Redesigning a minibinder against an archaeal SpoVG family protein

The binder in this account covers a mixed surface on its target, an archaeal SpoVG family protein. Neighbouring strands supply aromatic side chains and exposed backbone, a loop at one edge offers polar groups, and a short helix at another edge presents positive charge. Greasy, polar and charged patches lie close together, so a side chain that suits one spot may fail a few residues away. Everything below, the structures as well as the verdicts on binding, was computed from modelled interfaces, and nothing was measured.

Target sequence: MNITEVKIRKYENNATKGFASITFDDALVITGLTILEGKNGLFVSMPQTKGKDAEGKERWFDVCFPTSKEGRQAITDAVLEAYNKEAGSKKGIGRK
Starting binder sequence: GLLDRILRAAGSENELLRAYFYDENMNLLRSSRLFVDEIEFALDVYASEGVRRLAVEDSKGRARFFRLEGSRWTLVSVSAAERRRALAQARQ

Predicted complex (target, then binder):
Amino acid sequence: MNITEVKIRKYENNATKGFASITFDDALVITGLTILEGKNGLFVSMPQTKGKDAEGKERWFDVCFPTSKEGRQAITDAVLEAYNKEAGSKKGIGRK
Amino acid sequence: GLLDRILRAAGSENELLRAYFYDENMNLLRSSRLFVDEIEFALDVYASEGVRRLAVEDSKGRARFFRLEGSRWTLVSVSAAERRRALAQARQ
């Protein structure tokens, strides 16, 4: 399964630096990844959704997640590469 | 950091872990499937959401509990009742 496109939407609020979507094999889009900045650097969060526990309290949990370290690294690397290109590089090409 | 070293020593560095992020009163705020490499990064960014306690559960069901003390995450012991409450929240 190969990443064939990454789209970045910049949005800055507190730790949040943007959102990402990833297309795999030109066939499946995963949306809702978040790029967050902490003191240790950037973190790419997989998509999460709100749910309620048995007591009715809201919490966030995974919609999807990589099951191998290699898969996780590939996603993080692709998202951050696209983010850094858009954030700190020349803006000559636009969205792809 | 110390948390990262404890988790690597206790389990596979390539193991997919269950990370449970709690406020100071052990109310569950977020759960995520993460590798060891991501946990301290996640803690760093989730502090703004009030995360102050963490449980990490490995594939054998062993859970380790950590608390934010100052700027450092330390391994802590929790009572059997608190352990059951914390993990029951996470598995619901």
């Amino acid at each position: 399964m190969n990443i064939t496109e990454v789209k970045i939407r910049k949005y800055e609020n507190n730790a949040t630096k943007g959102f990402a979507s990833i297309t795999f094999d030109d066939a499946l889009v995963i949306t809702g990844l978040t790029i967050l900045e902490g003191k240790n650097g950037l973190f790419v969060s997989m998509p999460q959704t709100k749910g309620k526990d048995a007591e009715g309290k809201e919490r966030w949990f995974d919609v999807c997640f990589p099951t191998s370290k290699e898969g996780r690294q590939a996603i993080t690397d692709a998202v951050l590469e696209a983010y850094n290109k858009e954030a700190g590089s020349k803006k000559g090409i636009g969205r792809k | 950091g110390l948390l990262d070293r404890i988790l690597r020593a206790a389990g596979s560095e390539n193991e997919l872990l269950r990370a449970y992020f709690y406020d100071e009163n052990m109310n569950l705020l977020r759960s995520s499937r993460l590798f060891v490499d991501e946990i301290e990064f996640a803690l760093d960014v989730y502090a703004s959401e009030g995360v102050r306690r963490l449980a990490v559960e490995d594939s054998k069901g062993r859970a380790r509990f950590f608390r934010l003390e100052g700027s450092r995450w330390t391994l802590v012991s929790v009572s059997a009742a608190e352990r059951r409450r914390a993990l029951a929240q996470a598995r619901q």

In the starting model, the binder's strand 2 (L29 to L34) ran beside target strand residues Q48, W60 and D62. Its helix 2, from D37 onward, lay over target F43 and the N40 loop, with D37 and E38 near the basic helix residues K69 and R72. Binder Q92, at the chain's end, reached A54 and R59. Each variant was compared with the template, meaning the best design so far, and nearly all combined several changes, so credit or blame is usually shared.

The first variant combined S31R, L34W and F35H in and just after strand 2. Together these changes were predicted to disfavor binding strongly, and the template stayed as it was. S31 had paired with target W60 and Q48 through its backbone, L34 had packed on F43, and F35 had covered T67, S68, K69 and R72. The variant could not be placed reliably, so its new contacts are unknown. Bulk and charge at S31 may have been hard to fit.

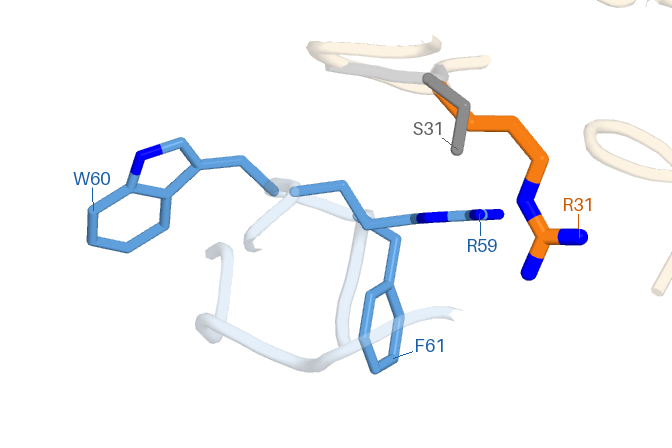
S31R near target residues R59, W60 and F61, with the old side chain in gray, the new one in orange and the target in blue. The close-ups each come from a single predicted structure, whose polar contacts are dashed; some don't hold up in repeat predictions, and the text doesn't count them.

Next came F41W and V45M, both on helix 2. With them in place, the binder was predicted to bind the target worse, and the template was kept. F41 had packed on target N40, G41 and F43; W41 kept only N40 and F43. V45 had touched L36, E37 and F43, whereas M45 shifted to L36, E37 and G38. L34 and A42 also lost their packing on F43, so the larger side chains probably fitted this patch less well.

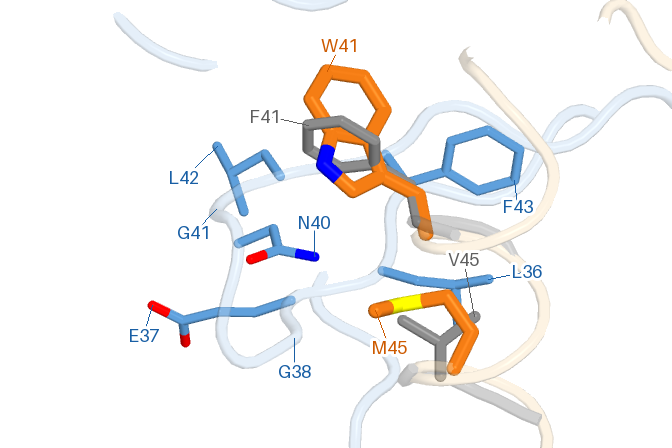
F41W and V45M beside target residues L36 to G38 and N40 to F43.

The R30Q and Y46D variant showed much poorer predicted binding, and was not carried forward. R30 had hydrogen-bonded to target Q48 and packed on W60; Q30 packed on both but lost the hydrogen bond. Y46 had hydrogen-bonded to S45, and D46 made no steady contact. An aspartate is shorter than a tyrosine and has no ring, which may explain the loss there.

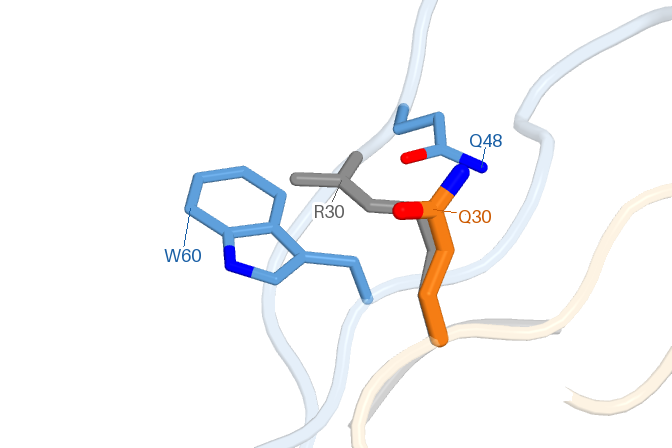
R30Q with target residues Q48 and W60.

The way I see it, L28Q, D37P and Y46L made a large predicted loss for binding, so the template did not change. Q28 still packed on target R59 and even gained a hydrogen bond to it. P37, however, lost the salt bridge with K69, and L46 lost the hydrogen bond to S45. Proline has no charge to offer a lysine, a likely part of the problem.

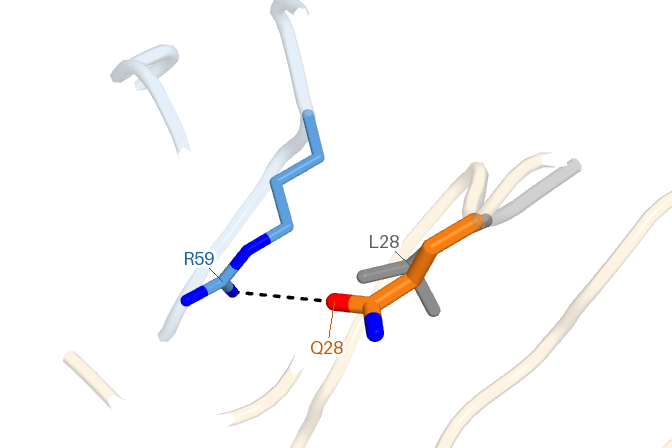
L28Q with target residue R59.

F35R and E38F changed neighbouring positions facing the target's basic helix. Within the binding region, the pair was predicted to disfavor binding strongly, and was dropped. F35 had packed on T67, S68, K69 and R72, and E38 on F43 and R72. No trustworthy placement emerged for the variant. One plausible reason is charge: the pair added a positive side chain and removed a negative one beside K69 and R72.

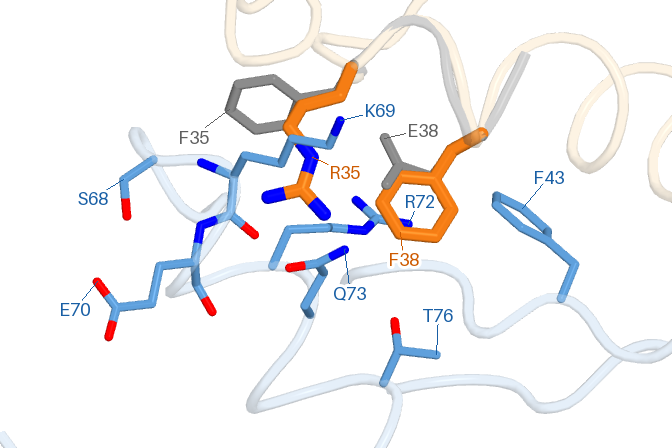
F35R and E38F laid onto the earlier design's pose, near target residues F43, S68, K69 and R72.

R30Q returned, now with D37Q and Q92Y. With this set in place the binder was predicted to bind far worse, and the template held. Here Q30 kept both the hydrogen bond to target Q48 and the packing on W60, so its contacts do not account for the drop. Q37 only packed on K69, having no charge for a salt bridge. Y92 packed on F61 but lost the hydrogen bonds Q92 had made to A54's backbone and to R59.

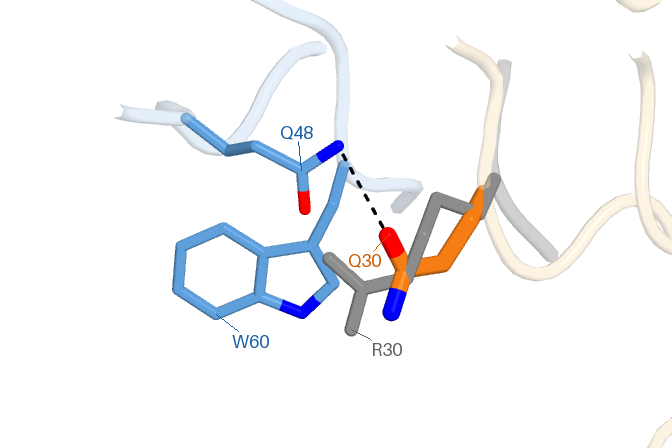
R30Q, in the variant with D37Q and Q92Y, beside target residues Q48 and W60.

The R33F and D44T variant showed much poorer predicted binding, leaving the template in place. F33 kept its backbone hydrogen bond to target D62 and its packing on F65. The clearer change was at D44, which had packed on K39 and N40 and hydrogen-bonded to N40, including its backbone. T44 only grazed that loop, perhaps because it is uncharged and offers less for polar contact.

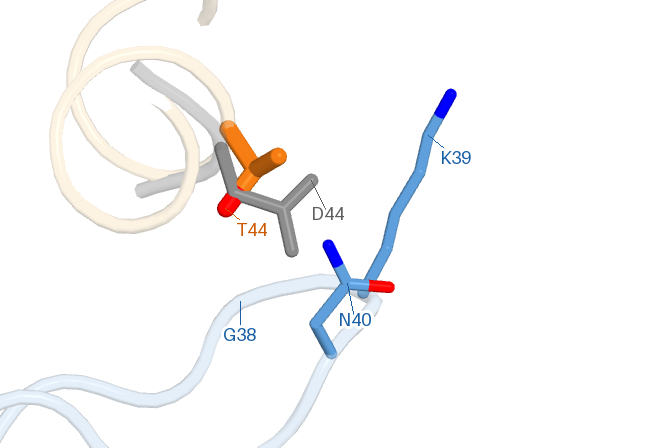
D44T at the target loop formed by G38, K39 and N40.

To my eye, E38P and D44F were another large predicted loss, and neither was kept. E38 had packed on target F43 and R72, while D44 had held the N40 loop. The variant had no dependable pose, so the new contacts cannot be read. Both changes removed a negative charge, and phenylalanine cannot replace aspartate's polar contacts.

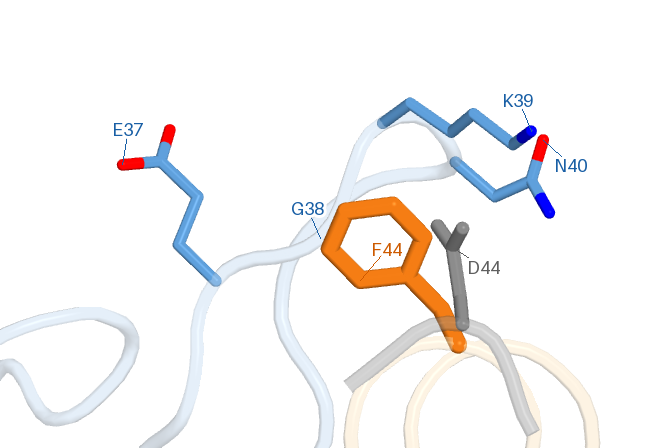
D44F laid onto the earlier design's pose, near target residues E37 to N40.

S32A and D44S paired a strand change with one on helix 2. They were predicted to disfavor binding strongly, and the template stood. S32 had hydrogen-bonded to target D62; A32, with no hydroxyl, only brushed D62 and Q48. S44 was polar but barely met G38 and K39, and the hydrogen bonds to N40 were gone. Q89 gained a backbone hydrogen bond to R59, which evidently did not compensate.

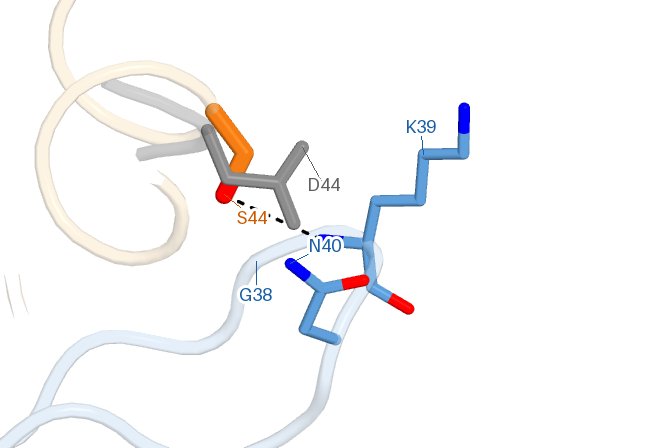
D44S at target residues G38, K39 and N40.

E40L, A42V and D44L all made helix 2 greasier. With them, the binder was predicted to bind the target far worse, and the template was unchanged. E40 had only grazed target N40, and L40 made no steady contact. V42 still packed on F43, as A42 had. L44 packed on K39 but lost the hydrogen bonds to N40, as expected of a side chain without polar groups.

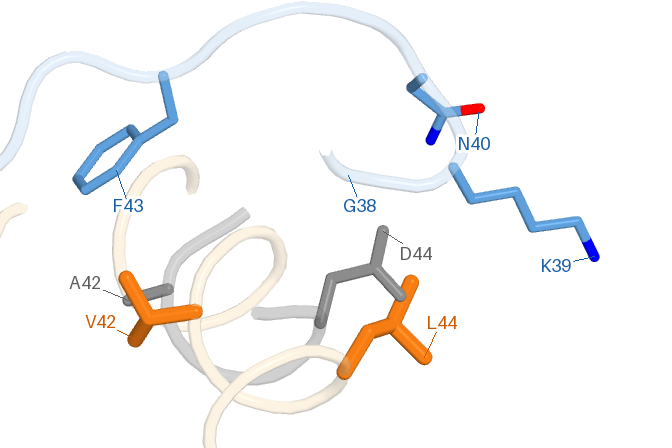
D44L and A42V near target residues G38, K39, N40 and F43.

The E13Q, R30S and L34V variant showed much poorer predicted binding and was set aside. E13 had lightly touched target K69, R30 had bonded to Q48 and covered W60, and L34 had packed on F43. No reliable pose was found, so the new contacts are unknown. Serine is far shorter than arginine and probably could not cover W60 in the same way.

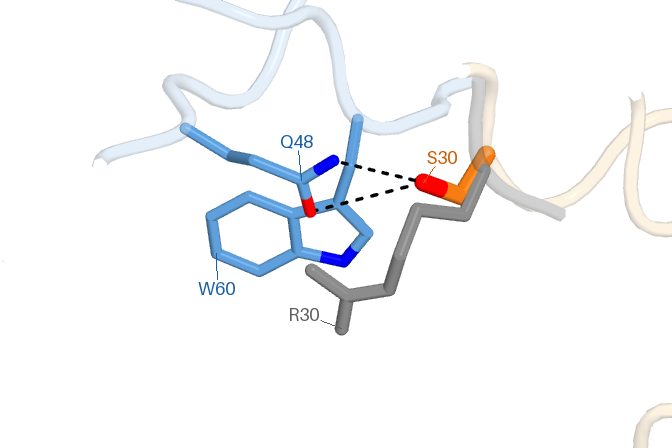
R30S with target residues Q48 and W60.

N14W and D37E both sat near target K69. The way I see it, this was a large loss in predicted binding, and the template remained. Yet W14 packed on K69, where N14 had only grazed it, and E37 kept the salt bridge. The contacts at the changed positions therefore do not explain the result, although V45 lost its packing on E37 and F43.

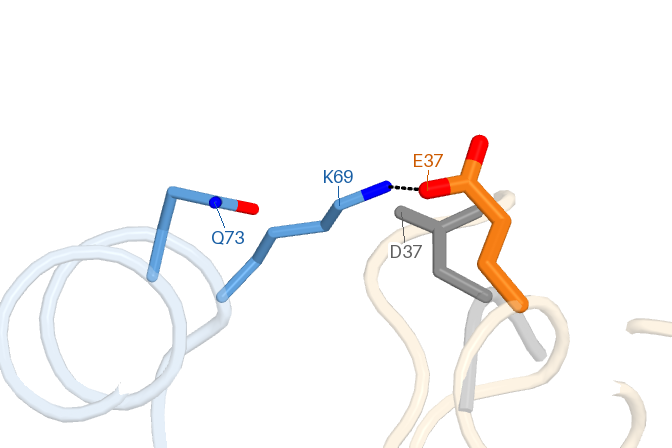
D37E with target residues K69 and Q73.

F41N and Q89R changed helix 2 and helix 3. Together they were predicted to favor binding to the target, and this variant became the new template. N41 still packed on target F43 but gave up N40 and G41. Q89 had only grazed D53 and R59, whereas R89 formed salt bridges with D53 and E55, despite lying near the like-charged K57. Opposite charges make R89 a plausible contributor, but the pair was not separated. D37 now bridged R72 instead of K69.

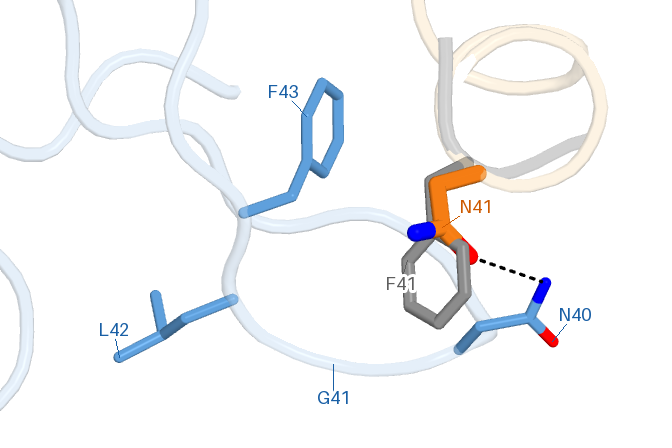
F41N beside target residues N40 to F43.

On this new template, N14Q, L16R and Y46L were tried. With them in place the binder was predicted to bind far worse, and they were not adopted. N14 had hydrogen-bonded to target K69, which Q14 merely grazed. R16 kept the packing on F65 and gained a hydrogen bond to T67's backbone. L46 lost Y46's light touch on S45. Another positive charge on the side of the site near K69 may have been unwelcome.

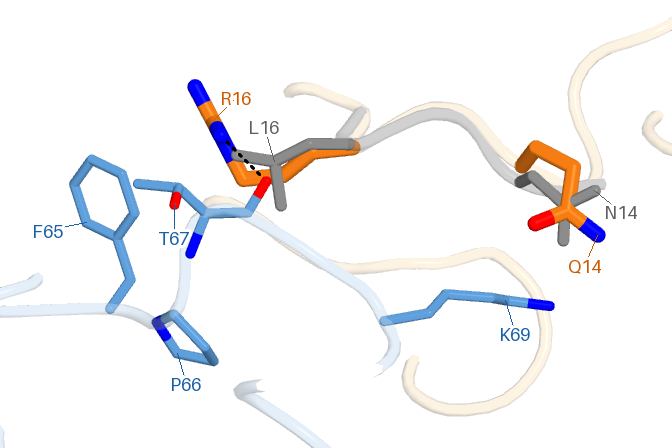
L16R and N14Q near target residues F65, P66, T67 and K69.

The N41H, V45I and Q92I variant showed poorer predicted binding, so the template stayed. H41 actually gained contacts, packing on target N40 and F43 and hydrogen-bonding to G41's backbone. I45 also touched more residues, but lost A15. I92 merely grazed K52 and R59 where Q92 had packed on A54; losing a polar side chain there may have mattered.

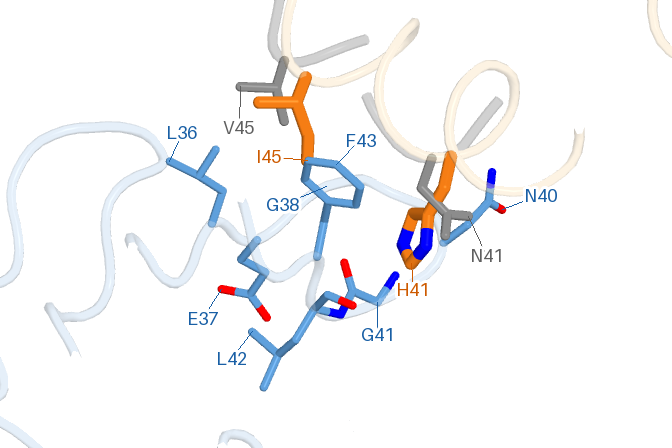
V45I and N41H beside target residues L36 to G38 and N40 to F43.

L28Y, S31A and E38D came next, and I read them as a predicted loss for binding; the template was retained. Y28 packed on target R59 as L28 had, and A31 kept the backbone pairing with Q48 and W60. D38 even gained a salt bridge with R72. The local contacts looked intact or better, so they do not explain the result.

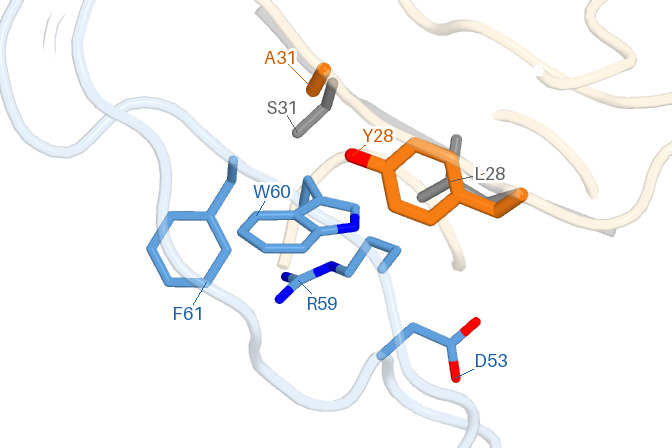
S31A and L28Y near target residues D53, R59, W60 and F61.

L16P, D37E and A42Y spanned a loop and the start of helix 2. They were predicted to favor binding, and the variant became the template. P16 packed on target F65 and T67, E37 bridged K69, and Y42 packed on F43 and S45 while hydrogen-bonding to R72 and V44's backbone. Tyrosine's ring and hydroxyl suit such a mixed patch, though the changes were not tested apart.

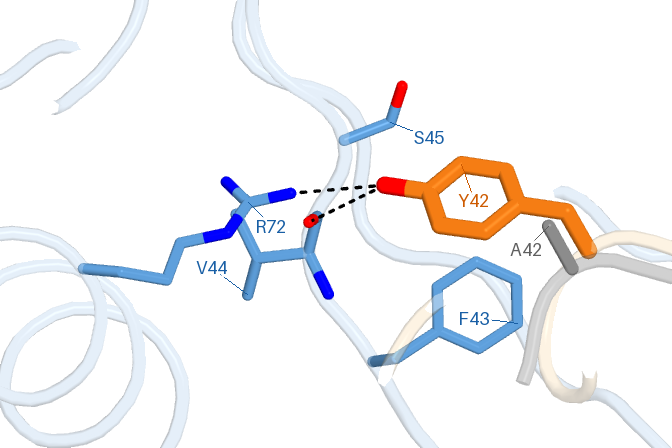
A42Y with target residues F43, V44, S45 and R72.

K60R and A88R were then added to that template. They were predicted to have a neutral influence on binding, and were not carried forward. Residue 60 made no steady contact before or after. R88 packed on target A54 and formed a salt bridge with E55, where A88 had barely touched A54. R89 already bridged E55, so the extra charge may have been redundant.

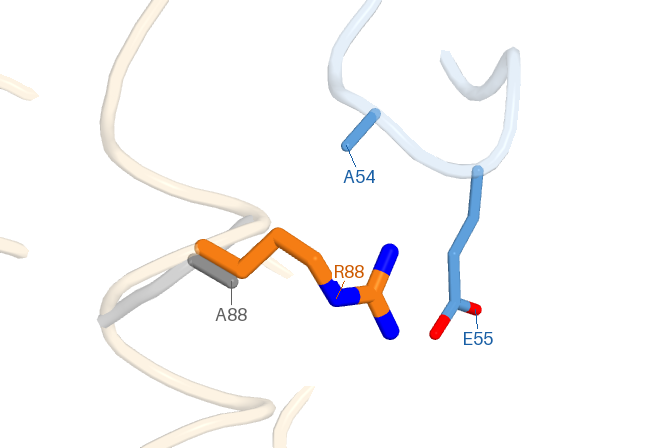
A88R with target residues A54 and E55.

The best design overall was therefore the template carrying L16P, D37E, F41N, A42Y and Q89R, and it was predicted to bind better than the starting binder.

Final binder sequence: GLLDRILRAAGSENEPLRAYFYDENMNLLRSSRLFVEEIENYLDVYASEGVRRLAVEDSKGRARFFRLEGSRWTLVSVSAAERRRALARARQ

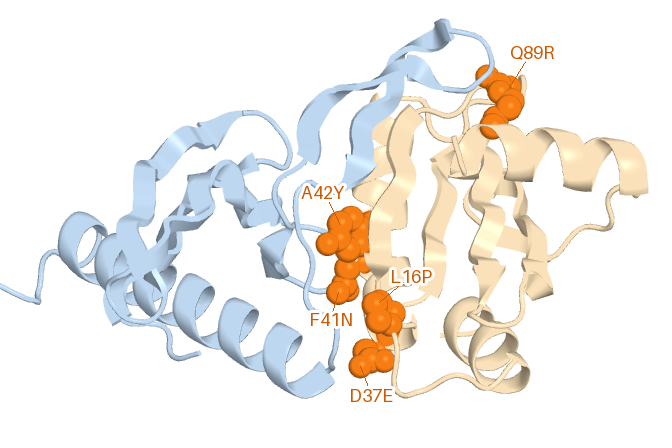
The whole final complex, with the target in pale blue, the binder in pale orange, and side chains that differ from the start as orange spheres.

What this target seems to want, as far as the predictions go, is a different chemistry for each patch. Beside the basic residues K69 and R72, they favor acids at binder positions 37 and 38. Glutamate at 37 appeared in both a failing and an improved variant, so it is compatible with good binding but no guarantee of it; proline and glutamine there came only with losses. At 38, even aspartate, which kept the charge, came in a weaker variant, so glutamate is the safer choice.

At the K39 and N40 loop, D44 is the most consistent lesson. Threonine, serine, leucine and phenylalanine all came with large predicted losses, always alongside other changes. A short acid that can hydrogen-bond looks best. Over F43, the predictions favor asparagine at 41 and tyrosine at 42, while tryptophan or histidine at 41 and valine at 42 came in weaker variants. V45 is best left alone, since both methionine and isoleucine accompanied losses.

Along strand 2, keep R30 over W60 and Q48, and keep the small S31 and S32 where the strands pair. L34 and F35 also did poorly when replaced. Near the acidic D53 and E55, arginine at 89 fits well, but a second one at 88 brought no predicted gain. At 16, proline is supported and arginine is not. The main things to avoid are added positive charge near K69 and R72, and greasy replacements for D44. Because the changes were tested in groups, these remain preferences to check one at a time.